# Recognition of a PIN-family toxin by a designed minibinder

The target is a putative PIN-family toxin component of a toxin-antitoxin system from Pseudomonadota.

Target sequence: MRVFVDTNVWVSAIASPGLCDGLLKRLFAGHEVLGSELVWRELASVFARKLRFSLQEIALAREMFSEAIQLADVAEPRKDSDARLVAAAVAGGADLFATGDKRLLEWSKSGSMRIVSPRDAWIILFEPQLNR

Starting minibinder, 77 residues: MSERYRRAREVAERLAKLLSSVLRETYGEDAKYEVKYEISPDGRHVKLYILDENGEPVIGRTRFLFIHGINIEVRLP

Predicted structure:
């Protein structure tokens, strides 16, 4: 499956061991991880300003992020960066959009793409009784 | 040498080169830091660390990454 991973999931995965870290590891092992330069710009800002990452730490995180398939940005975003990321993921052919953002989760889908929590992404991809 | 070990070495060398470049940018061209790495026999784990001008390991923060199916542990100043 093709899984677009939202900024907040990347932050959780890189900041500490846990569900998001485990999800990303398994996604890279058996699926297609999608990202975009907009996600990286948000990540780098969080790393520098909130997590106080050094230049070395940010450079290393960039190398990990560069393994994701880099999608083109959407040319028409207007209101918020979340809608812009979802539109880019749909245009890039994502099956899932993995996010911790409760507002986006309330959308539940955009086109054929499902918008899911990291836990639901884990269940869909690695614990499905219908897709073993 | 296994294919996973070879890939781990390629990743480790790329990261070491990157880290060396950032260290020179941060501390200047005259800094005598050396980036080293160790690879587990199964090629699943890489440890990167920095030696100071006296050949002593730099004490600092440890960060964990995941690249090409390889677990990366990096010790940074």

The site is largely helical and mixes hydrophobic side chains with acidic ones. The binder's first helix lays L15, L18, L19 and V22 along target L55, Q56, A59 and E63, while its third and fourth strands cover target L60 and M64 and reach target K25 and F28. Binder R14 forms a salt bridge with target E63, and binder R61 and R63 both pair with target E57.

All structures and binding changes described here are computed predictions, unconfirmed by measurement. Residues belong to the binder unless marked as the target's, and the starting design is the first running best.

## 1. L65→K

The L65→K variant is predicted to be a far worse binder than the running best. L65, on strand 3, rests against target L60, and with lysine there the binder cannot be placed on the target with confidence. The likely cause is the cost of pressing a charged group against a hydrocarbon surface.

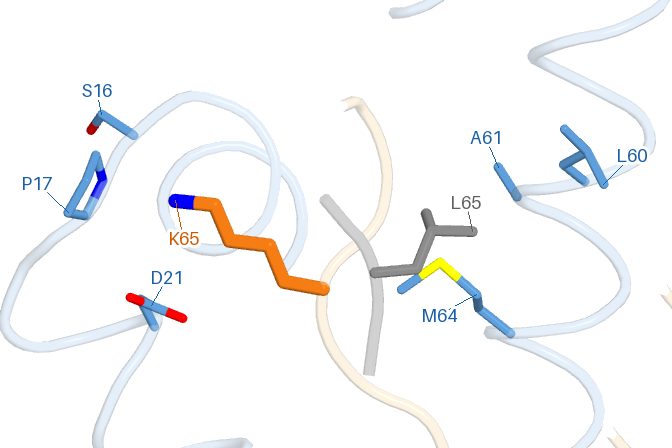
L65→K, with the old side chain in gray, the new one in orange, and target residues including D21, L60 and M64 in blue. In every panel, a dashed line is a polar contact in that particular model; the discussion ignores those that don't recur across predictions.

## 2. H68→K

The takeaway for H68→K is that predicted binding improves greatly. In the loop after strand 3, histidine touches target E67 and hydrogen-bonds to it. Lysine keeps the contact and forms a salt bridge. Its flexible chain and dependable positive charge probably suit the carboxylate better than a mostly neutral ring does. The edit is carried forward.

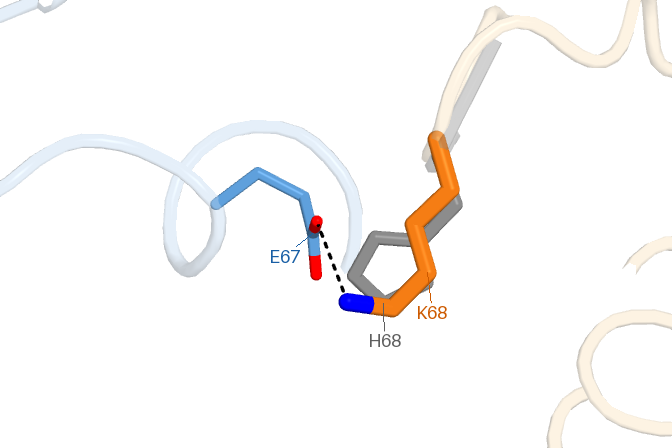
H68→K beside target E67.

## 3. L19→M/Y27→I

With L19→M/Y27→I, modelled binding comes out much weaker than for the running best. Both edits lie in helix 1. M19 keeps leucine's contact with target Q56 and adds target L60, while I27 gives up tyrosine's faint touch on target Q56. Elsewhere, T26 gains contacts with target L55 and Q56, and F66 loses target L24 and M64. The binder may be shifting unfavorably, but this trial cannot assign the loss to either edit.

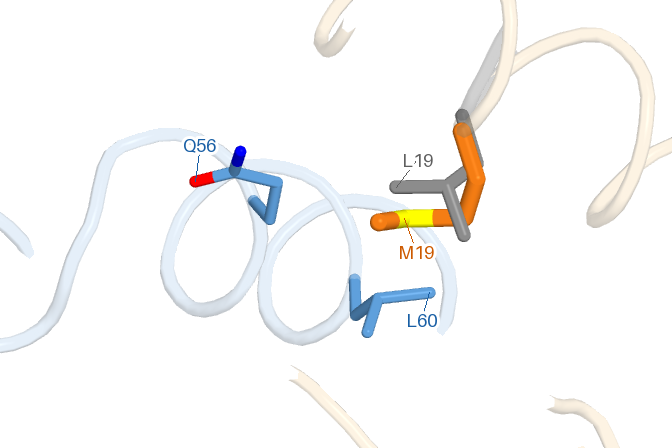
L19→M with target Q56 and L60.

## 4. F66→L

F66→L leaves the design a far weaker binder in the prediction. On strand 3, the phenylalanine lies against target L24, K25, F28 and M64, whereas the leucine variant yields no reliable complex. Since leucine is also hydrophobic, the size and flat face of the ring appear to matter.

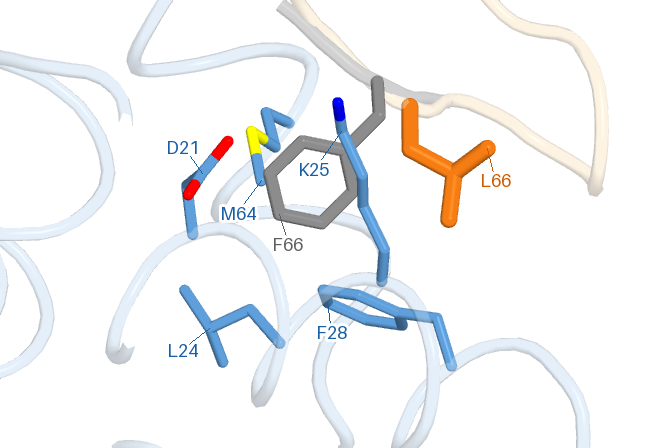
F66→L among target D21, L24, K25, F28 and M64.

## 5. I67→F/N71→W

The computed effect of I67→F/N71→W is to reduce binding sharply. I67, on strand 3, fits against target E63, M64 and E67, and N71, on strand 4, hydrogen-bonds to target K25. After the edits, the binder's position is uncertain. Crowding by the larger rings is plausible, though their effects cannot be separated.

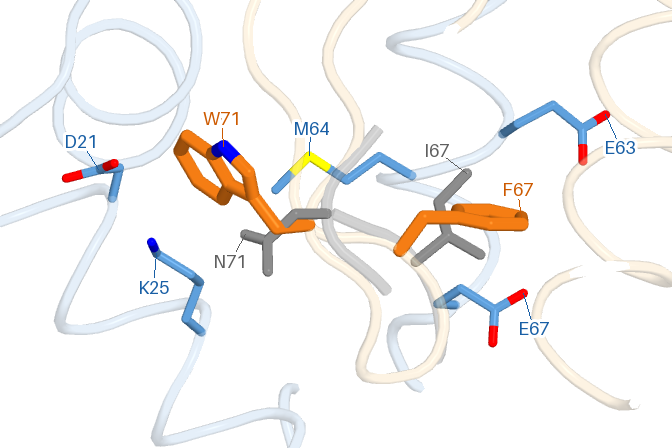
I67→F/N71→W with target D21, K25, E63, M64 and E67.

## 6. L23→S/F66→M

The L23→S/F66→M variant is expected to be a worse binder than the running best. In helix 1, S23 exchanges leucine's packing against target Q56 for a hydrogen bond. M66 retains target K25 but loses target L24, F28 and M64, and the bond from N71 to target K25 disappears. The result agrees with a preference for phenylalanine at position 66, although the serine may contribute.

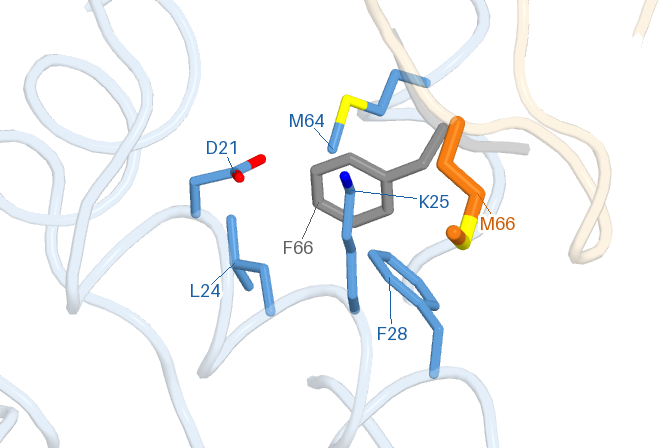
F66→M among target D21, L24, K25, F28 and M64.

## 7. L18→F

For L18→F, the finding is that predicted binding deteriorates severely. L18 projects from helix 1 onto target A59 and E63, and no trustworthy arrangement emerges with phenylalanine. A small alanine lets a partner helix approach closely, so there may be too little room for a rigid ring.

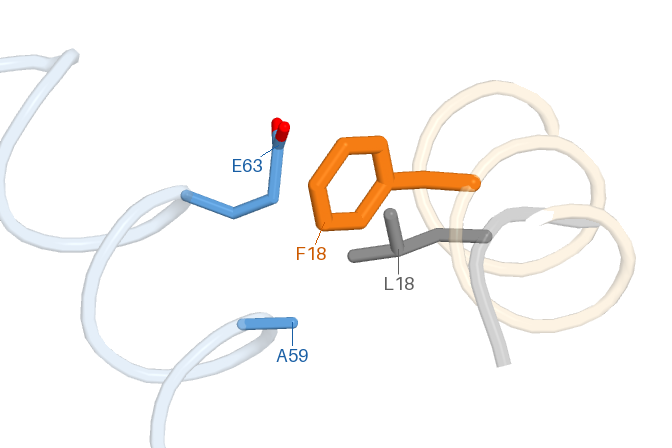
L18→F opposite target A59 and E63.

## 8. T26→D

With T26→D, computed binding is about equal to that of the running best. The helix 1 threonine only grazes target L55 and Q56, while aspartate packs against the first and hydrogen-bonds to the second. F66 meanwhile loses target L24 and M64. Gains and losses may cancel, or the new bond may merely replace one to water. The running best is unchanged.

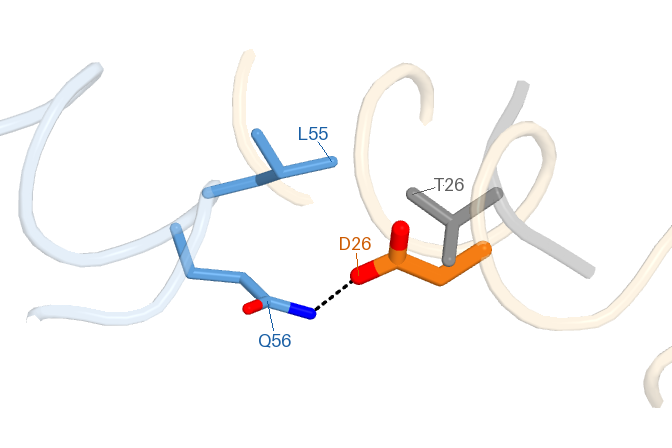
T26→D beside target L55 and Q56.

## 9. Y27→R

Y27→R is predicted to leave the design about as good a binder as before, and it is not kept. Arginine lacks tyrosine's marginal contact with target Q56. T26 settles against target L55, and N71 loses its hydrogen bond to target K25. Neither that bond nor the ring at position 27 seems essential.

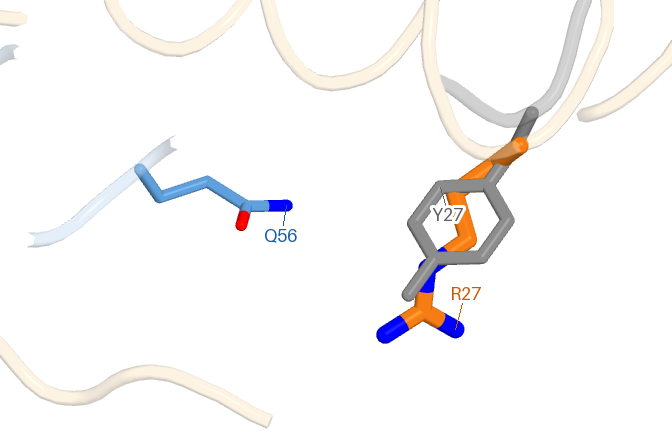
Y27→R with target Q56.

## 10. F66→Y/N71→L

What F66→Y/N71→L does is greatly reduce predicted binding. The variant has no dependable bound structure. Tyrosine adds a hydroxyl to a ring that faces a largely hydrophobic patch, and leucine cannot make asparagine's hydrogen bond to target K25. Trial 9 loses that bond without evident cost, which casts some suspicion on the hydroxyl, but neither edit is tested alone.

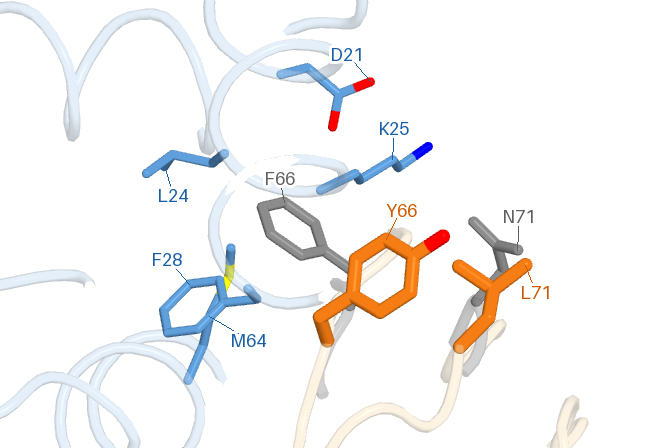
F66→Y/N71→L with target D21, L24, K25, F28 and M64.

## 11. T26→D/L76→F

The T26→D/L76→F variant is modelled as a better binder than the running best. D26 again meets target L55 and hydrogen-bonds to target Q56. On strand 4, F76 keeps leucine's contacts with target Q56 and E57 but not target L60. K68 gains a backbone hydrogen bond to target E67, while I67 loses that residue and F66 loses target L24 and M64.

Because T26→D alone makes little difference, the gain points to L76→F, by itself or in concert with the aspartate. A broad ring may cover the methylene groups of target Q56 and E57 more effectively. Both edits are carried forward.

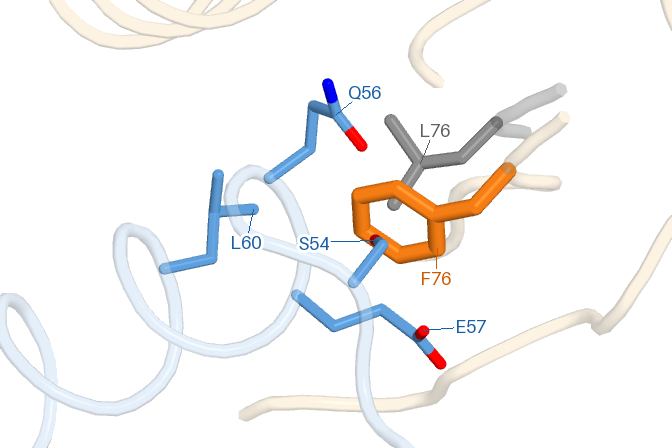
L76→F with target S54, Q56, E57 and L60.

## 12. L19→M/R61→M

The takeaway for L19→M/R61→M is that computed binding deteriorates badly. L19 now lies against target Q56 and L60, whereas methionine only brushes the latter. On strand 3, R61 forms a salt bridge with target E57 and a hydrogen bond to the backbone of target R52, and M61 holds no lasting contact.

Extra packing by I67, V74 and F76 does not make up the difference. Losing the arginine's polar bonds is an attractive explanation, but L19→M also appears in trial 3 and may account for some or much of the loss.

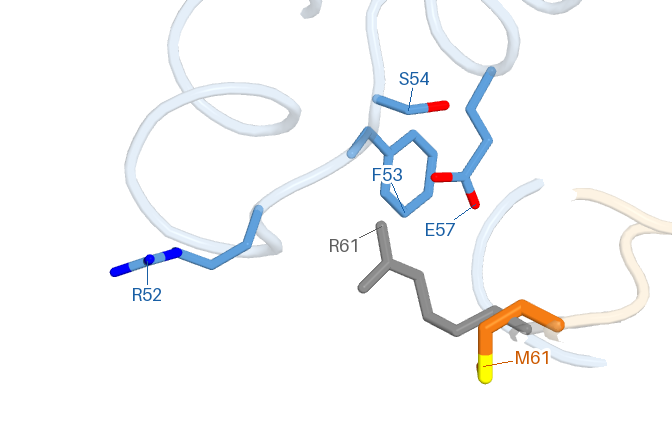
R61→M with target R52, F53, S54 and E57.

## 13. F64→P

With F64→P, predicted binding comes out weaker than for the running best. F64 has no persistent target contact, and proline scarcely reaches target I14. Neighboring contacts rearrange: L18 and V74 gain target L60 as L19 loses it, D26 leaves target L55, and K68 loses its backbone bond to target E67. Proline lacks an amide hydrogen for strand pairing, so it may distort strand 3, which presents R63, L65 and F66.

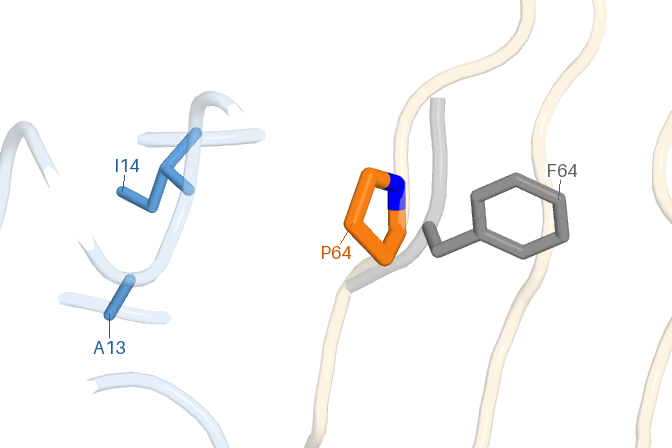
F64→P near target A13 and I14.

## 14. K36→R/F64→P

K36→R/F64→P leaves the design a much weaker binder, as modelled. Position 36, on strand 1, has no stable target contact with either side chain. P64 skims target A13, I14 and D21, and K68 again loses its backbone bond, although L18, I67 and V74 gain packing. The drop exceeds that for proline alone, suggesting an added cost from R36 in this setting, which the contacts do not explain.

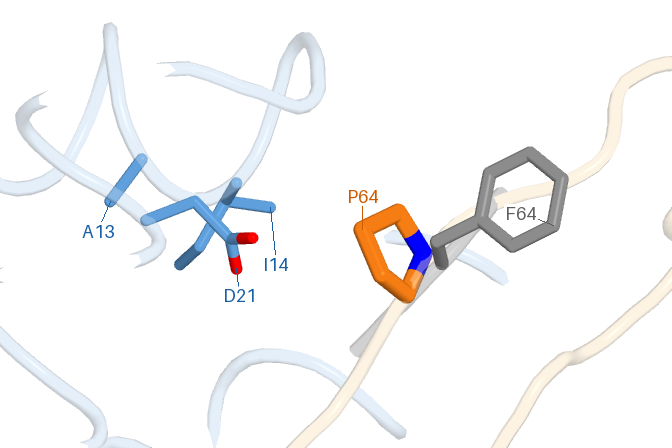
F64→P near target A13, I14 and D21.

## 15. E25→Q

In essence, E25→Q leaves predicted binding as it was, and the edit is not kept. The helix 1 glutamate does not engage the target, and glutamine makes only glancing contact with target L55. V74 gains target L60 without apparent benefit. Charge at this peripheral position seems to matter little.

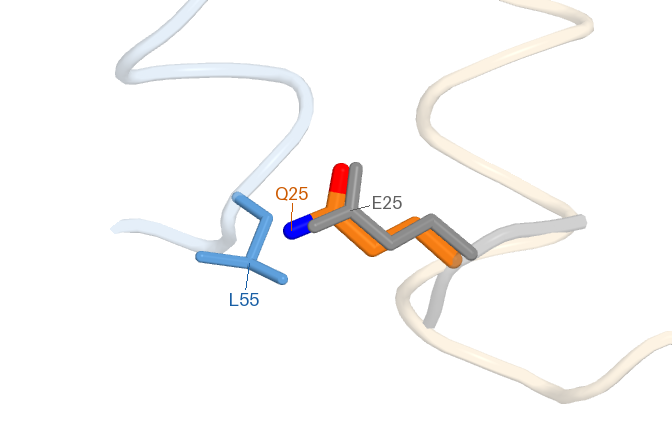
E25→Q near target L55.

## 16. L15→F/F66→L

The L15→F/F66→L variant is computed to be a far worse binder than the running best. Beforehand, L15 in helix 1 contacts target E63 and F66 contacts target K25. Afterward, no convincing complex is found. F66→L is damaging alone in trial 4 and could suffice here, so the effect of L15→F remains unknown.

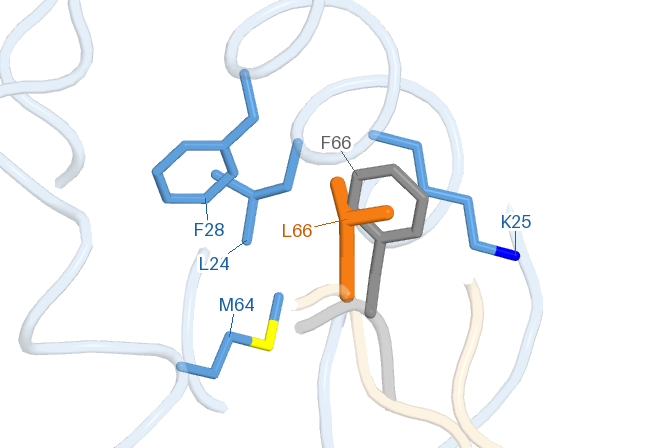
F66→L with target L24, K25, F28 and M64.

## 17. S21→E

For S21→E, the result is that predicted binding holds about steady. Neither side chain at this helix 1 position makes sustained contact with the target, so the added charge probably stays in water. The running best is unchanged.

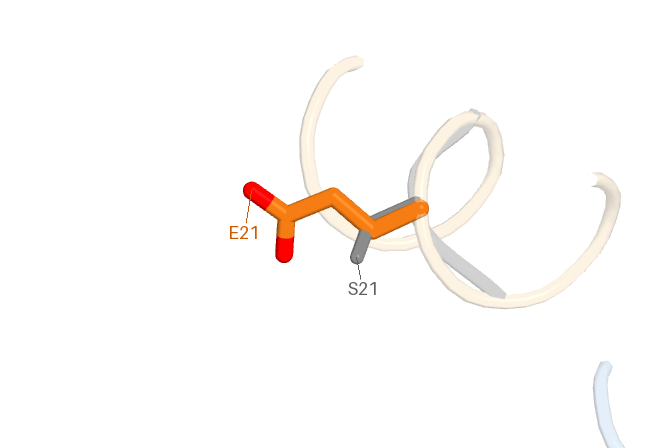
S21→E, with no target residue close enough to be drawn.

## The resulting design

The overall best is the design from trial 11, carrying T26→D/H68→K/L76→F. It is predicted to bind far better than the start, and its interface is modelled with confidence.

Final sequence: MSERYRRAREVAERLAKLLSSVLREDYGEDAKYEVKYEISPDGRHVKLYILDENGEPVIGRTRFLFIKGINIEVRFP

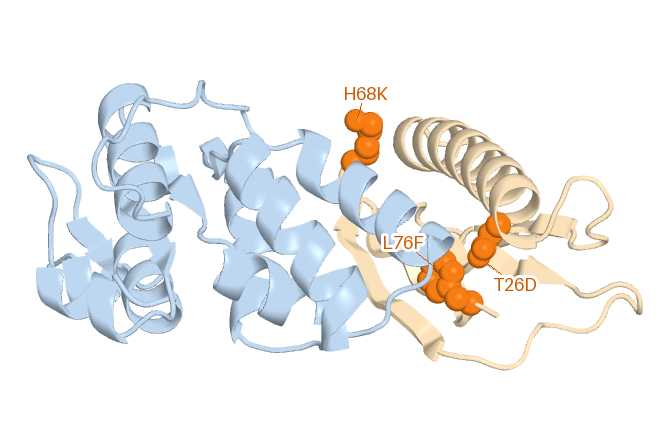
The final complex, with the target in pale blue, the binder in pale orange and the side chains that differ from the start as orange spheres.

## What the target wants from a binder

The predictions favor positive side chains facing the target's glutamates: R14 at target E63, R61 and R63 at target E57, and K68 at target E67. The evidence is most direct for K68, although in the final model it holds its partner through packing and a backbone hydrogen bond in place of the earlier salt bridge. R14 and R63 are supported by their contacts alone.

Between these charges, the predictions favor hydrophobic side chains of particular shapes: leucine at 18 and 65, and phenylalanine at 66 and 76, the last tested only alongside D26. L15, L19, V22, L23 and I67 complete the packing, though none is varied alone. At the rim, positions 21, 25, 26 and 27 tolerate the polar or charged replacements tried.

The predictions argue against lysine at 65, an aromatic ring at 18, proline at 64 and replacement of F66. They also caution against judging an edit by its new contacts alone, since an added hydrogen bond or packing partner often comes with no gain in computed binding.